Side-chain swaps in a nanobody against an archaeal 4Fe-4S protein

The target is a 4Fe-4S dicluster domain-containing protein from Archaea.

Target sequence: MMEYNLQNMYELHINPSLCVGCGDCATACPHNASLPPEKRGEEENYTIIVRNGKAFVVNQSFCDGCGVCISACGPKAITLKIAR

Starting nanobody sequence: QVQLQESGGGLVQPGSSLRLSCAASGFTFSNYNMHWVRQAPGKGPEWVSIIYSNGNRTNYATSVKGRFSISRDNPSKTLYLQMNSLRPEDSAVYYCARSALPPDYYETIEHAPFYRGQGTQVTVSS

Here is the predicted structure of the unmutated complex.
């Protein structure tokens, strides 16, 4: 196995020109969906939220790169970059 | 080619149990994290559970935690979801899904493949 896999950093980008604000990416996100009830009152505990009709990534550090949000997004507004 | 085939769904009463299976082929099953995702009519996909490639770690959506149990058998290339205490809101088509991330990738993935099967219908109705 190549050692640079140990340096993976995930960067999600949601293109606001394509996003329709449906929220499917937020419900598809494993981190969001697994939040305990006591943490659901604060936006900073989520990876992705919907605000003012658009989705945006509030915490890149919670992303594990699984890609479920990309497949959930009908307008294909979401890209994932993996950096070494 | 990557193939995933779900089975085990059905029509059951509230409080019942079901065990879903997913047969995988066309890739090295033991190298990938696997997920269950569900989609109810008129709704977007909802993530349900993950099991890591070696089986050592699992996680669940808050809505199913304590009721659902994910497992895998790497030699038989099979993923499972044990669903207990089923409720009407669990009614959906259930898909198994493979993580899209390639292992040694350092380029942008704009159209990452989302590998899932055709799904198995679970209906919980009184």
């Amino acid at each position: 196995m190549m050692e640079y896999n140990l340096q993976n950093m995930y960067e999600l980008h949601i293109n606001p020109s394509l996003c329709v604000g449906c929220g499917d990416c937020a419900t598809a996100c494993p981190h969001n969906a697994s939040l305990p009830p006591e943490k659901r009152g604060e936006e900073e505990n989520y990876t992705i939220i919907v605000r003012n009709g658009k989705a945006f990534v509030v915490n890149q550090s919670f992303c594990d790169g699984c890609g479920v949000c990309i497949s959930a997004c009908g307008p294909k507004a979401i890209t994932l970059k993996i950096a070494r | 080619q990557v193939q995933l085939q779900e089975s085990g769904g059905g029509l059951v009463q509230p409080g019942s149990s079901l065990r879903l299976s997913c047969a995988a082929s066309g890739f090295t099953f033991s190298n990938y994290n696997m997920h269950w995702v569900r989609q109810a009519p008129g709704k977007g996909p909802e993530w349900v559970s993950i099991i890591y490639s070696n089986g050592n770690r699992t996680n669940y959506a808050t809505s199913v935690k304590g009721r659902f149990s994910i497992s895998r058998d790497n030699p038989s290339k099979t993923l499972y979801l044990q669903m207990n205490s089923l409720r009407p809101e669990d009614s959906a088509v259930y898909y198994c899904a493979r993580s899209a991330l390639p292992p040694d990738y350092y380029e942008t993935i704009e159209h990452a493949p989302f590998y899932r099967g055709q799904g198995t219908q679970v209906t919980v109705s009184s």

Every structure and binding outcome here is a computed prediction, and none has been measured.

The first variant carries the swap N59→I, and the predicted verdict is neutral for binding. In the binder's CDR2, asparagine only grazes target S34, and isoleucine does the same, so the more hydrophobic side chain probably finds little to bury. Elsewhere, binder H35 settles against target C66 and V68 without a clear benefit. The starting design remains the template, the best design so far and the base for the next swaps.

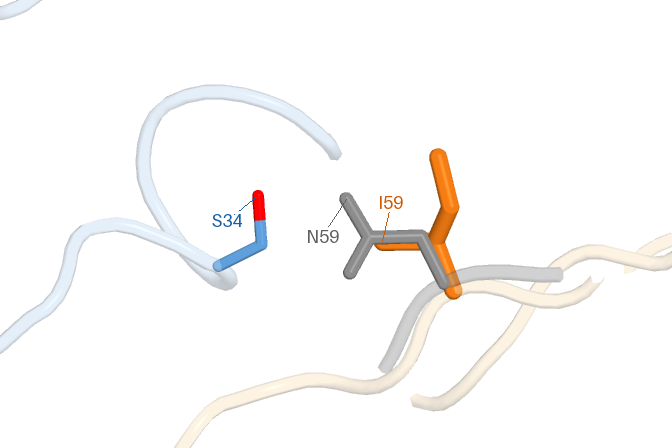
N59→I beside target S34, with the old side chain in gray, the new one in orange and the target in blue. Throughout, dashed lines are the polar contacts of just the one model drawn; the text follows the consensus of the predictions, so the two can differ.

With N59→L + Y106→W + A112→W, predicted binding goes down sharply. In the template's CDR3, Y106 rests on target Y4 and A112 brushes target I70. The variant cannot be placed reliably on the target, so its contacts are unknown. The bulky tryptophans may be hard to fit, but their effects cannot be separated from each other or from the CDR2 swap.

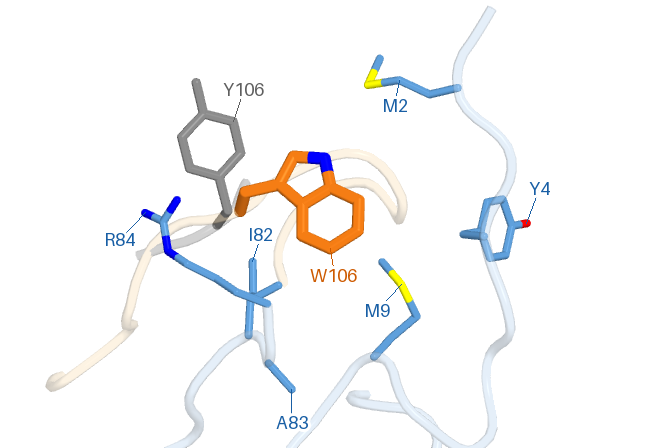
Y106→W with target M2, Y4, M9 and I82 to R84.

Against the template, the S99→L + E107→L variant loses heavily on predicted affinity. Both original CDR3 residues make only glancing contact, S99 with target C66 and E107 with target I82. With leucines in their place, no dependable complex emerges. A light contact does not necessarily mean there is a pocket to fill.

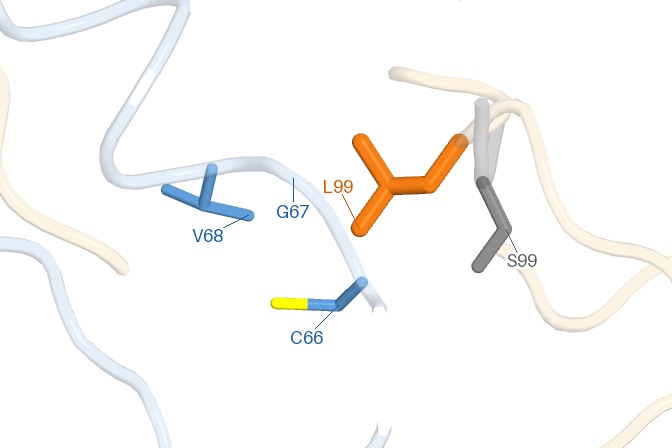
S99→L with target C66, G67 and V68.

N54→R + S99→D is expected to weaken binding greatly. Binder N54, in CDR2, has no lasting contact with the target, while binder S99 lies at the edge of target C66. Both swaps put a charge on a neutral site, and with the variant's binding geometry uncertain, neither can be singled out.

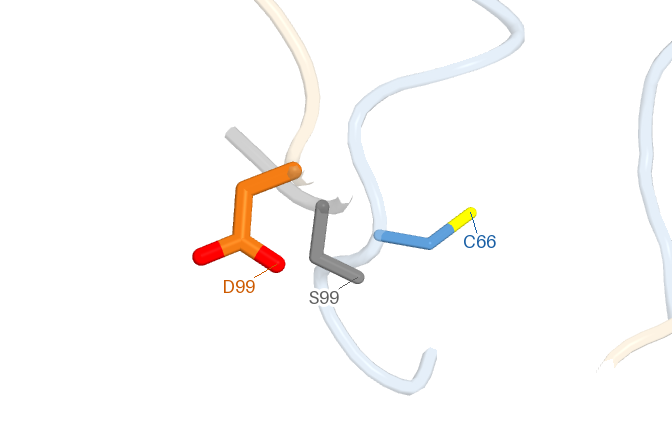
S99→D near target C66, with the variant overlaid on the template's pose.

For S99→E alone, the predicted verdict is strongly destabilizing for binding. The binder serine's light contact with target C66 gives way to an ill-defined complex, and this time a single swap is responsible. A plausible inference is that the site has little room, since glutamate, aspartate and leucine differ in chemistry but are all larger than serine.

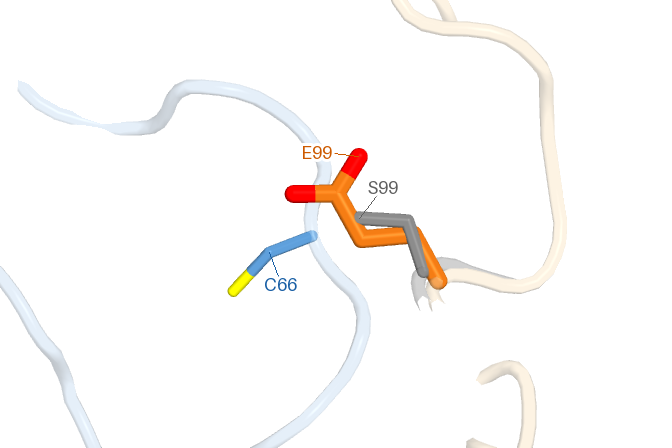
S99→E near target C66, with the variant overlaid on the template's pose.

With D104→Q, predicted binding stays put. The CDR3 aspartate skims target M2 and Y4, whereas glutamine makes no persistent contact, suggesting that neither the charge nor that touch matters much. Binder H35 gains contact with target C66 and V68, and binder P45 with target D24, but the template is unchanged.

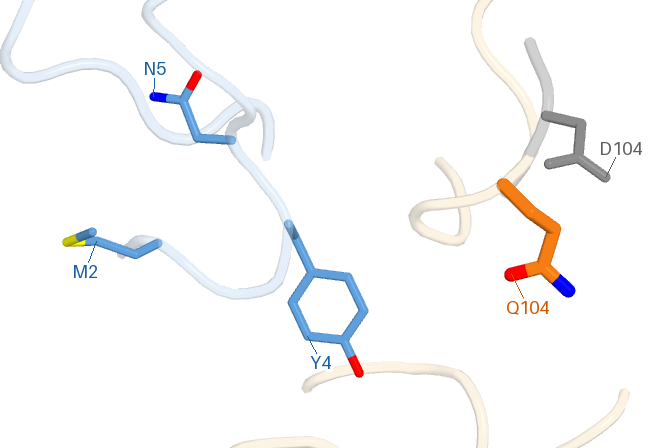
D104→Q with target M2, Y4 and N5.

Compared with the template, H35→L + E107→V + E110→N loses by a wide margin on modelled affinity. Before the swaps, binder H35 in CDR1 lightly touches target C66, binder E107 grazes target I82, and binder E110 leans on target T79. Afterwards the nanobody has no trustworthy placement. The variant sheds a polar ring and two negative charges at once, which leaves the cause open.

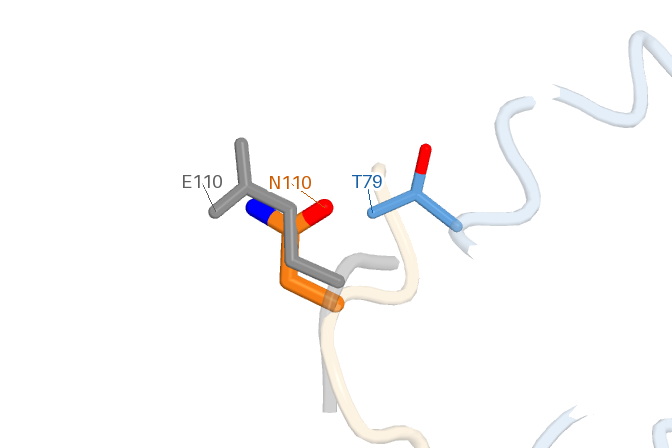
E110→N beside target T79.

H35→I + L101→H + F114→Y is expected to weaken binding severely. The template's CDR3 makes hydrophobic contacts through L101, on target I82, and F114, on target V68 and S71. Histidine and tyrosine bring polar groups to these sites, and burying such groups without hydrogen-bond partners is costly. That may be why no convincing complex forms, though the CDR1 swap could also contribute.

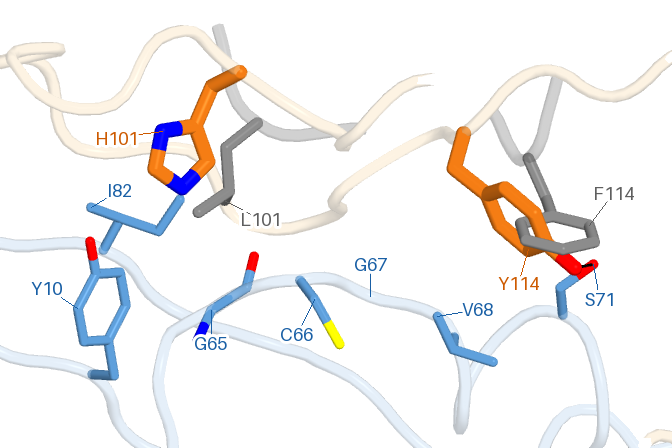
F114→Y and L101→H with target Y10, G65 to V68, S71 and I82.

The next swap is E110→S, and the computed verdict is neutral for binding. The binder's glutamate lies against target T79, while the shorter serine scarcely reaches target T79 and L80. Gains elsewhere may compensate: binder H35 meets target C66, binder P45 meets target D24, and binder W47 forms a backbone-to-backbone hydrogen bond with target T27. The glutamate appears dispensable, but the swap is not kept.

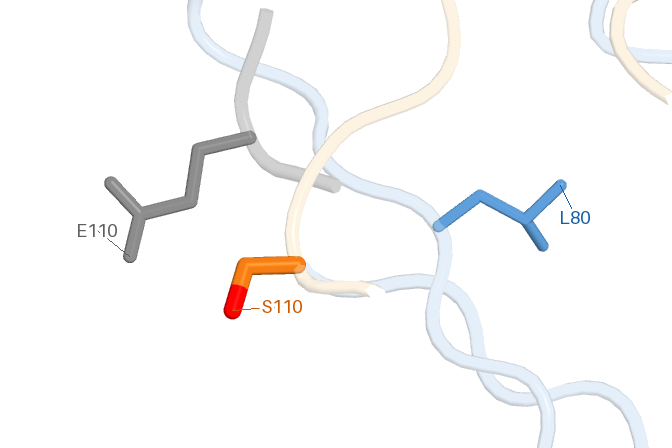
E110→S near target L80, with the template overlaid on the variant's pose.

With P113→D, predicted binding goes up. Neither residue at this CDR3 position holds a steady contact with the target. Binder H35 gains target C66 and V68, and binder P45 gains target D24, but the same contacts appear in the neutral D104→Q variant, so they do not explain the result. Releasing proline's backbone constraint may help the loop settle, or the added charge may matter. This variant becomes the template.

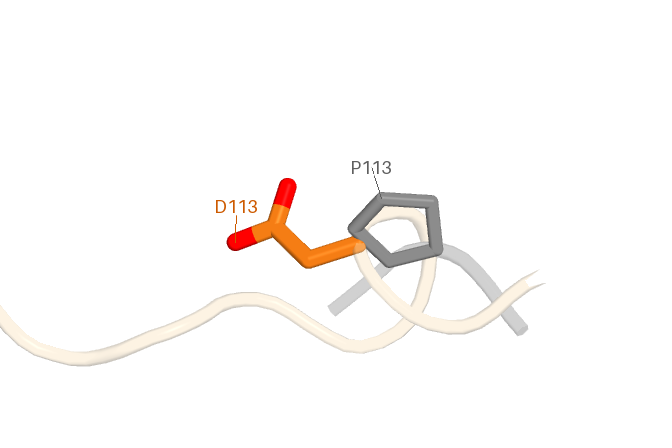
P113→D, with no target residue near enough to be drawn.

Against the new template, the H111→W variant loses badly on predicted affinity. The CDR3 histidine just reaches target I70 and T79, whereas the tryptophan variant finds no well-defined position on the target. The larger ring may crowd the interface or distort the loop.

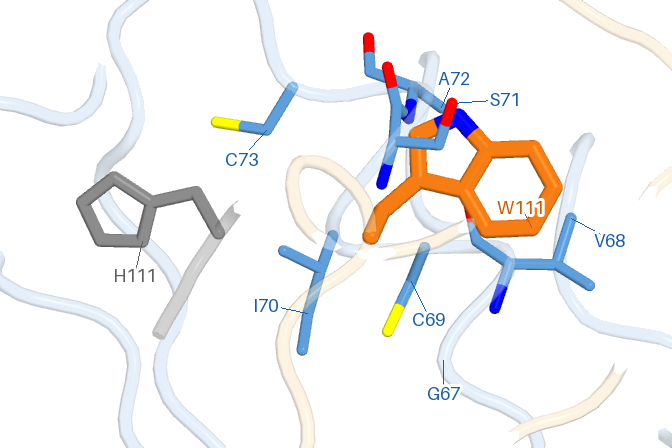
H111→W with target G67 to C73, the variant overlaid on the template's pose.

S99→R + Y106→D + D113→P is expected to weaken binding greatly. In the template, S99 grazes target C66, Y106 now brushes target I82, and D113 has no stable partner. The variant's contacts cannot be read reliably. Enlarging residue 99 and restoring the proline both run against the earlier single-swap results, while the role of Y106→D is unknown.

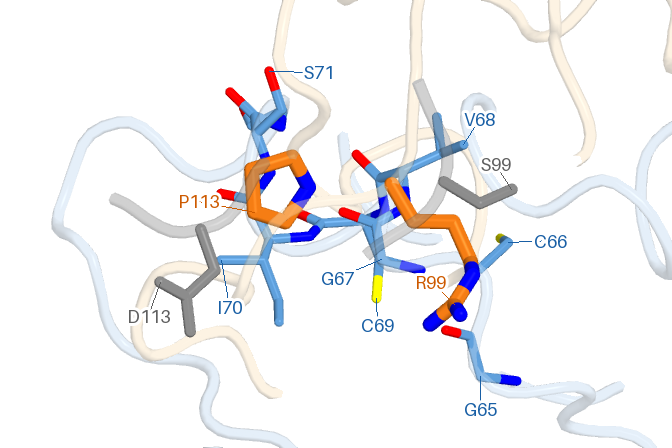
S99→R and D113→P with target G65 to A72, the variant overlaid on the template's pose.

For S99→I + H111→W, the modelled verdict is strongly destabilizing for binding. The template makes light contacts here, S99 with target C66 and H111 with target I70 and T79, and the variant yields no credible complex. Because H111→W is very damaging by itself, this says little about isoleucine.

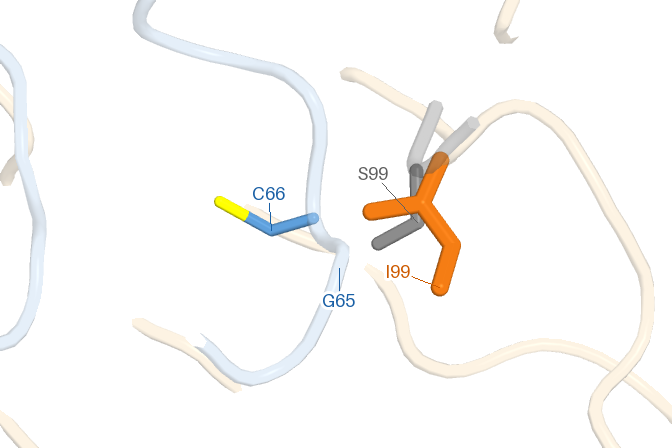
S99→I with target G65 and C66.

With I109→V + E110→I, predicted binding rises. At binder position 109, valine keeps the backbone hydrogen bond to target L80 but gives up isoleucine's contact with target I82. Binder E110 has no consistent contact in the current template, whereas I110 nestles against target T79. A branched hydrophobic side chain plausibly suits threonine's methyl group and is easier to bury than a carboxylate, although neither swap is tested alone. Both join the template.

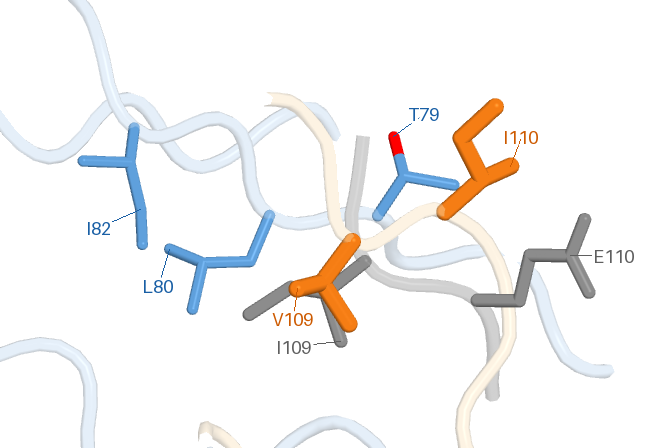
I109→V and E110→I with target T79, L80 and I82.

Against this template, S99→L + L101→V falls far behind on computed affinity. Binder L101 now sits among target Y10, G65, L80 and I82, a largely hydrophobic patch, while binder S99 still skims target C66. The variant has no reliable bound arrangement. Valine may fit the patch less well, but the larger residue at 99 could be enough to account for the loss.

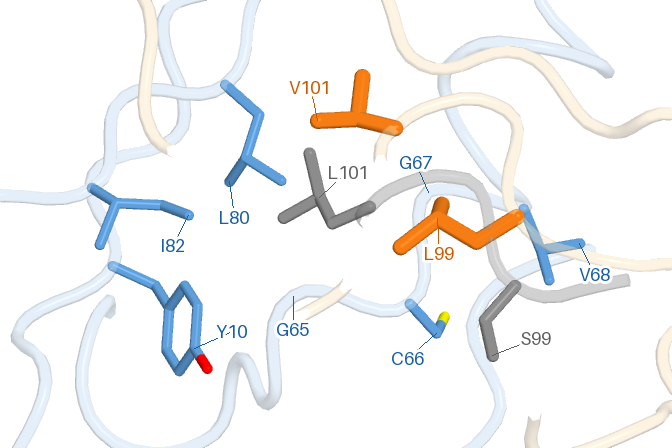
L101→V and S99→L with target Y10, G65 to V68, L80 and I82, the variant overlaid on the template's pose.

S99→G + Y105→S + E107→S is expected to improve binding. Glycine keeps the light touch on target C66. Binder Y105 had grazed target I82, and binder E107 target K81 and I82, but neither serine makes lasting contact. The nanobody shifts on the target: its P103 now rests on target I82, its T108 pairs backbone to backbone with that same residue, and its V109 meets target K81. In exchange, binder H35 leaves target C66, binder L101 leaves target I82, and binder T62 loses its hydrogen bond to target R40. Smaller side chains may let CDR3 lie closer along the target's strand, though the credit belongs to the swaps as a group. All three enter the template.

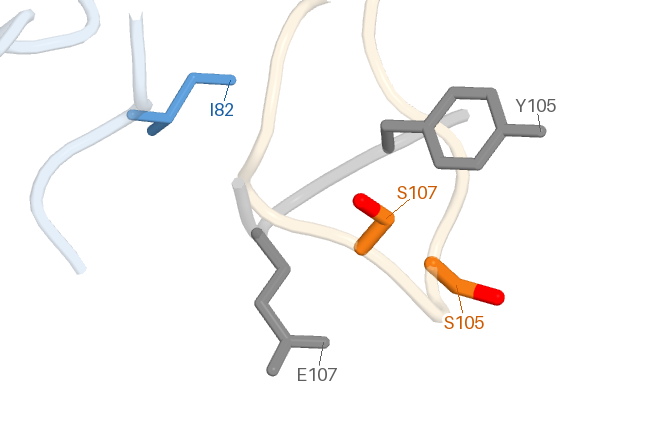
E107→S and Y105→S with target I82.

For N59→P + A112→S + F114→P, the predicted verdict is strongly destabilizing for binding. In the template, A112 fits against target G67 and I70, F114 lies on target S71, and N59 brushes target S34. The variant cannot be positioned with confidence. Proline restricts the backbone and at 114 removes an aromatic ring, while serine adds a hydroxyl at a close nonpolar contact. Any of these could be responsible, and none is kept.

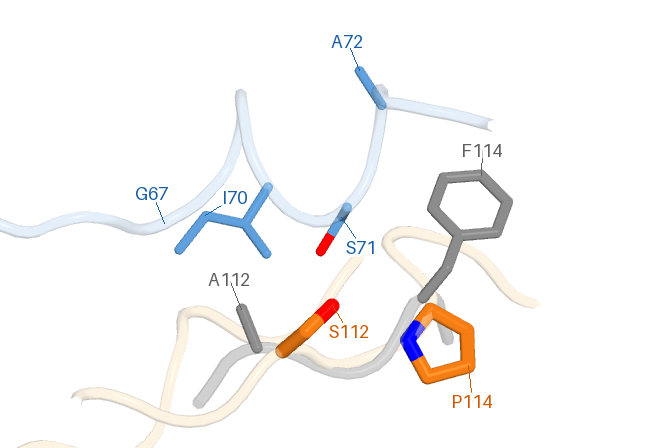
A112→S and F114→P with target G67, I70, S71 and A72.

The best design overall carries S99→G + Y105→S + E107→S + I109→V + E110→I + P113→D, all in CDR3. It is predicted to bind far better than the starting nanobody, with moderate confidence in the modelled interface.

Final nanobody sequence: QVQLQESGGGLVQPGSSLRLSCAASGFTFSNYNMHWVRQAPGKGPEWVSIIYSNGNRTNYATSVKGRFSISRDNPSKTLYLQMNSLRPEDSAVYYCARGALPPDSYSTVIHADFYRGQGTQVTVSS

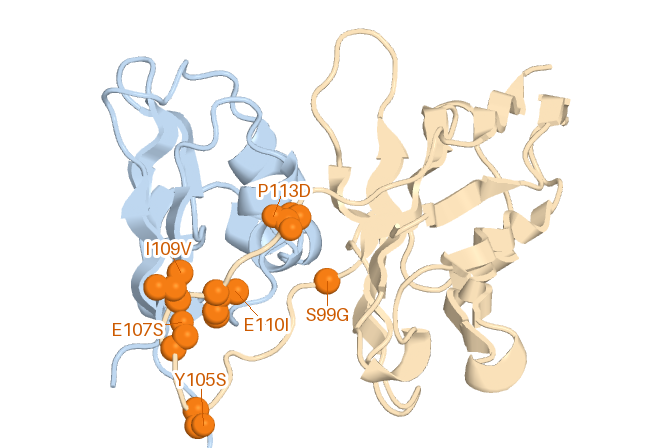
The whole final complex, with the target in pale blue, the binder in pale orange and side chains that differ from the start as orange spheres.

The predictions favor a binder that holds this target with both its framework and CDR3. In the framework, P45, W47, A61 and T62 cover the mostly helical target stretch from D24 to P37, combining ring and methyl contacts with hydrogen bonds to the target backbone. These positions are never swapped, so the case for keeping them rests on contacts alone.

Along the target's strand, the predictions favor backbone pairing supported by hydrophobic side chains. In the final model, binder T108 hydrogen-bonds to target I82 and touches target R84. Binder I110 now makes the backbone bond to target L80 and lies against target Y10 and L80, while binder P103 and V109 cover target I82 and K81, respectively. Nearby, binder A100 bonds to the backbone of target C66, the small binder A112 fits against target G67 and I70, and binder H35 and F114, both ring-bearing, meet target V68 and S71.

Within CDR3, the favored choices are glycine at 99 together with serines at 105 and 107, valine and isoleucine together at 109 and 110, and aspartate over proline at 113. The clearest things to avoid are a side chain larger than serine at 99 and tryptophan at 111. Swaps at binder 35, 101, 106, 112 and 114 appear only in combinations predicted to bind far worse, so the original residues are the safer choice there, although their individual importance is unresolved.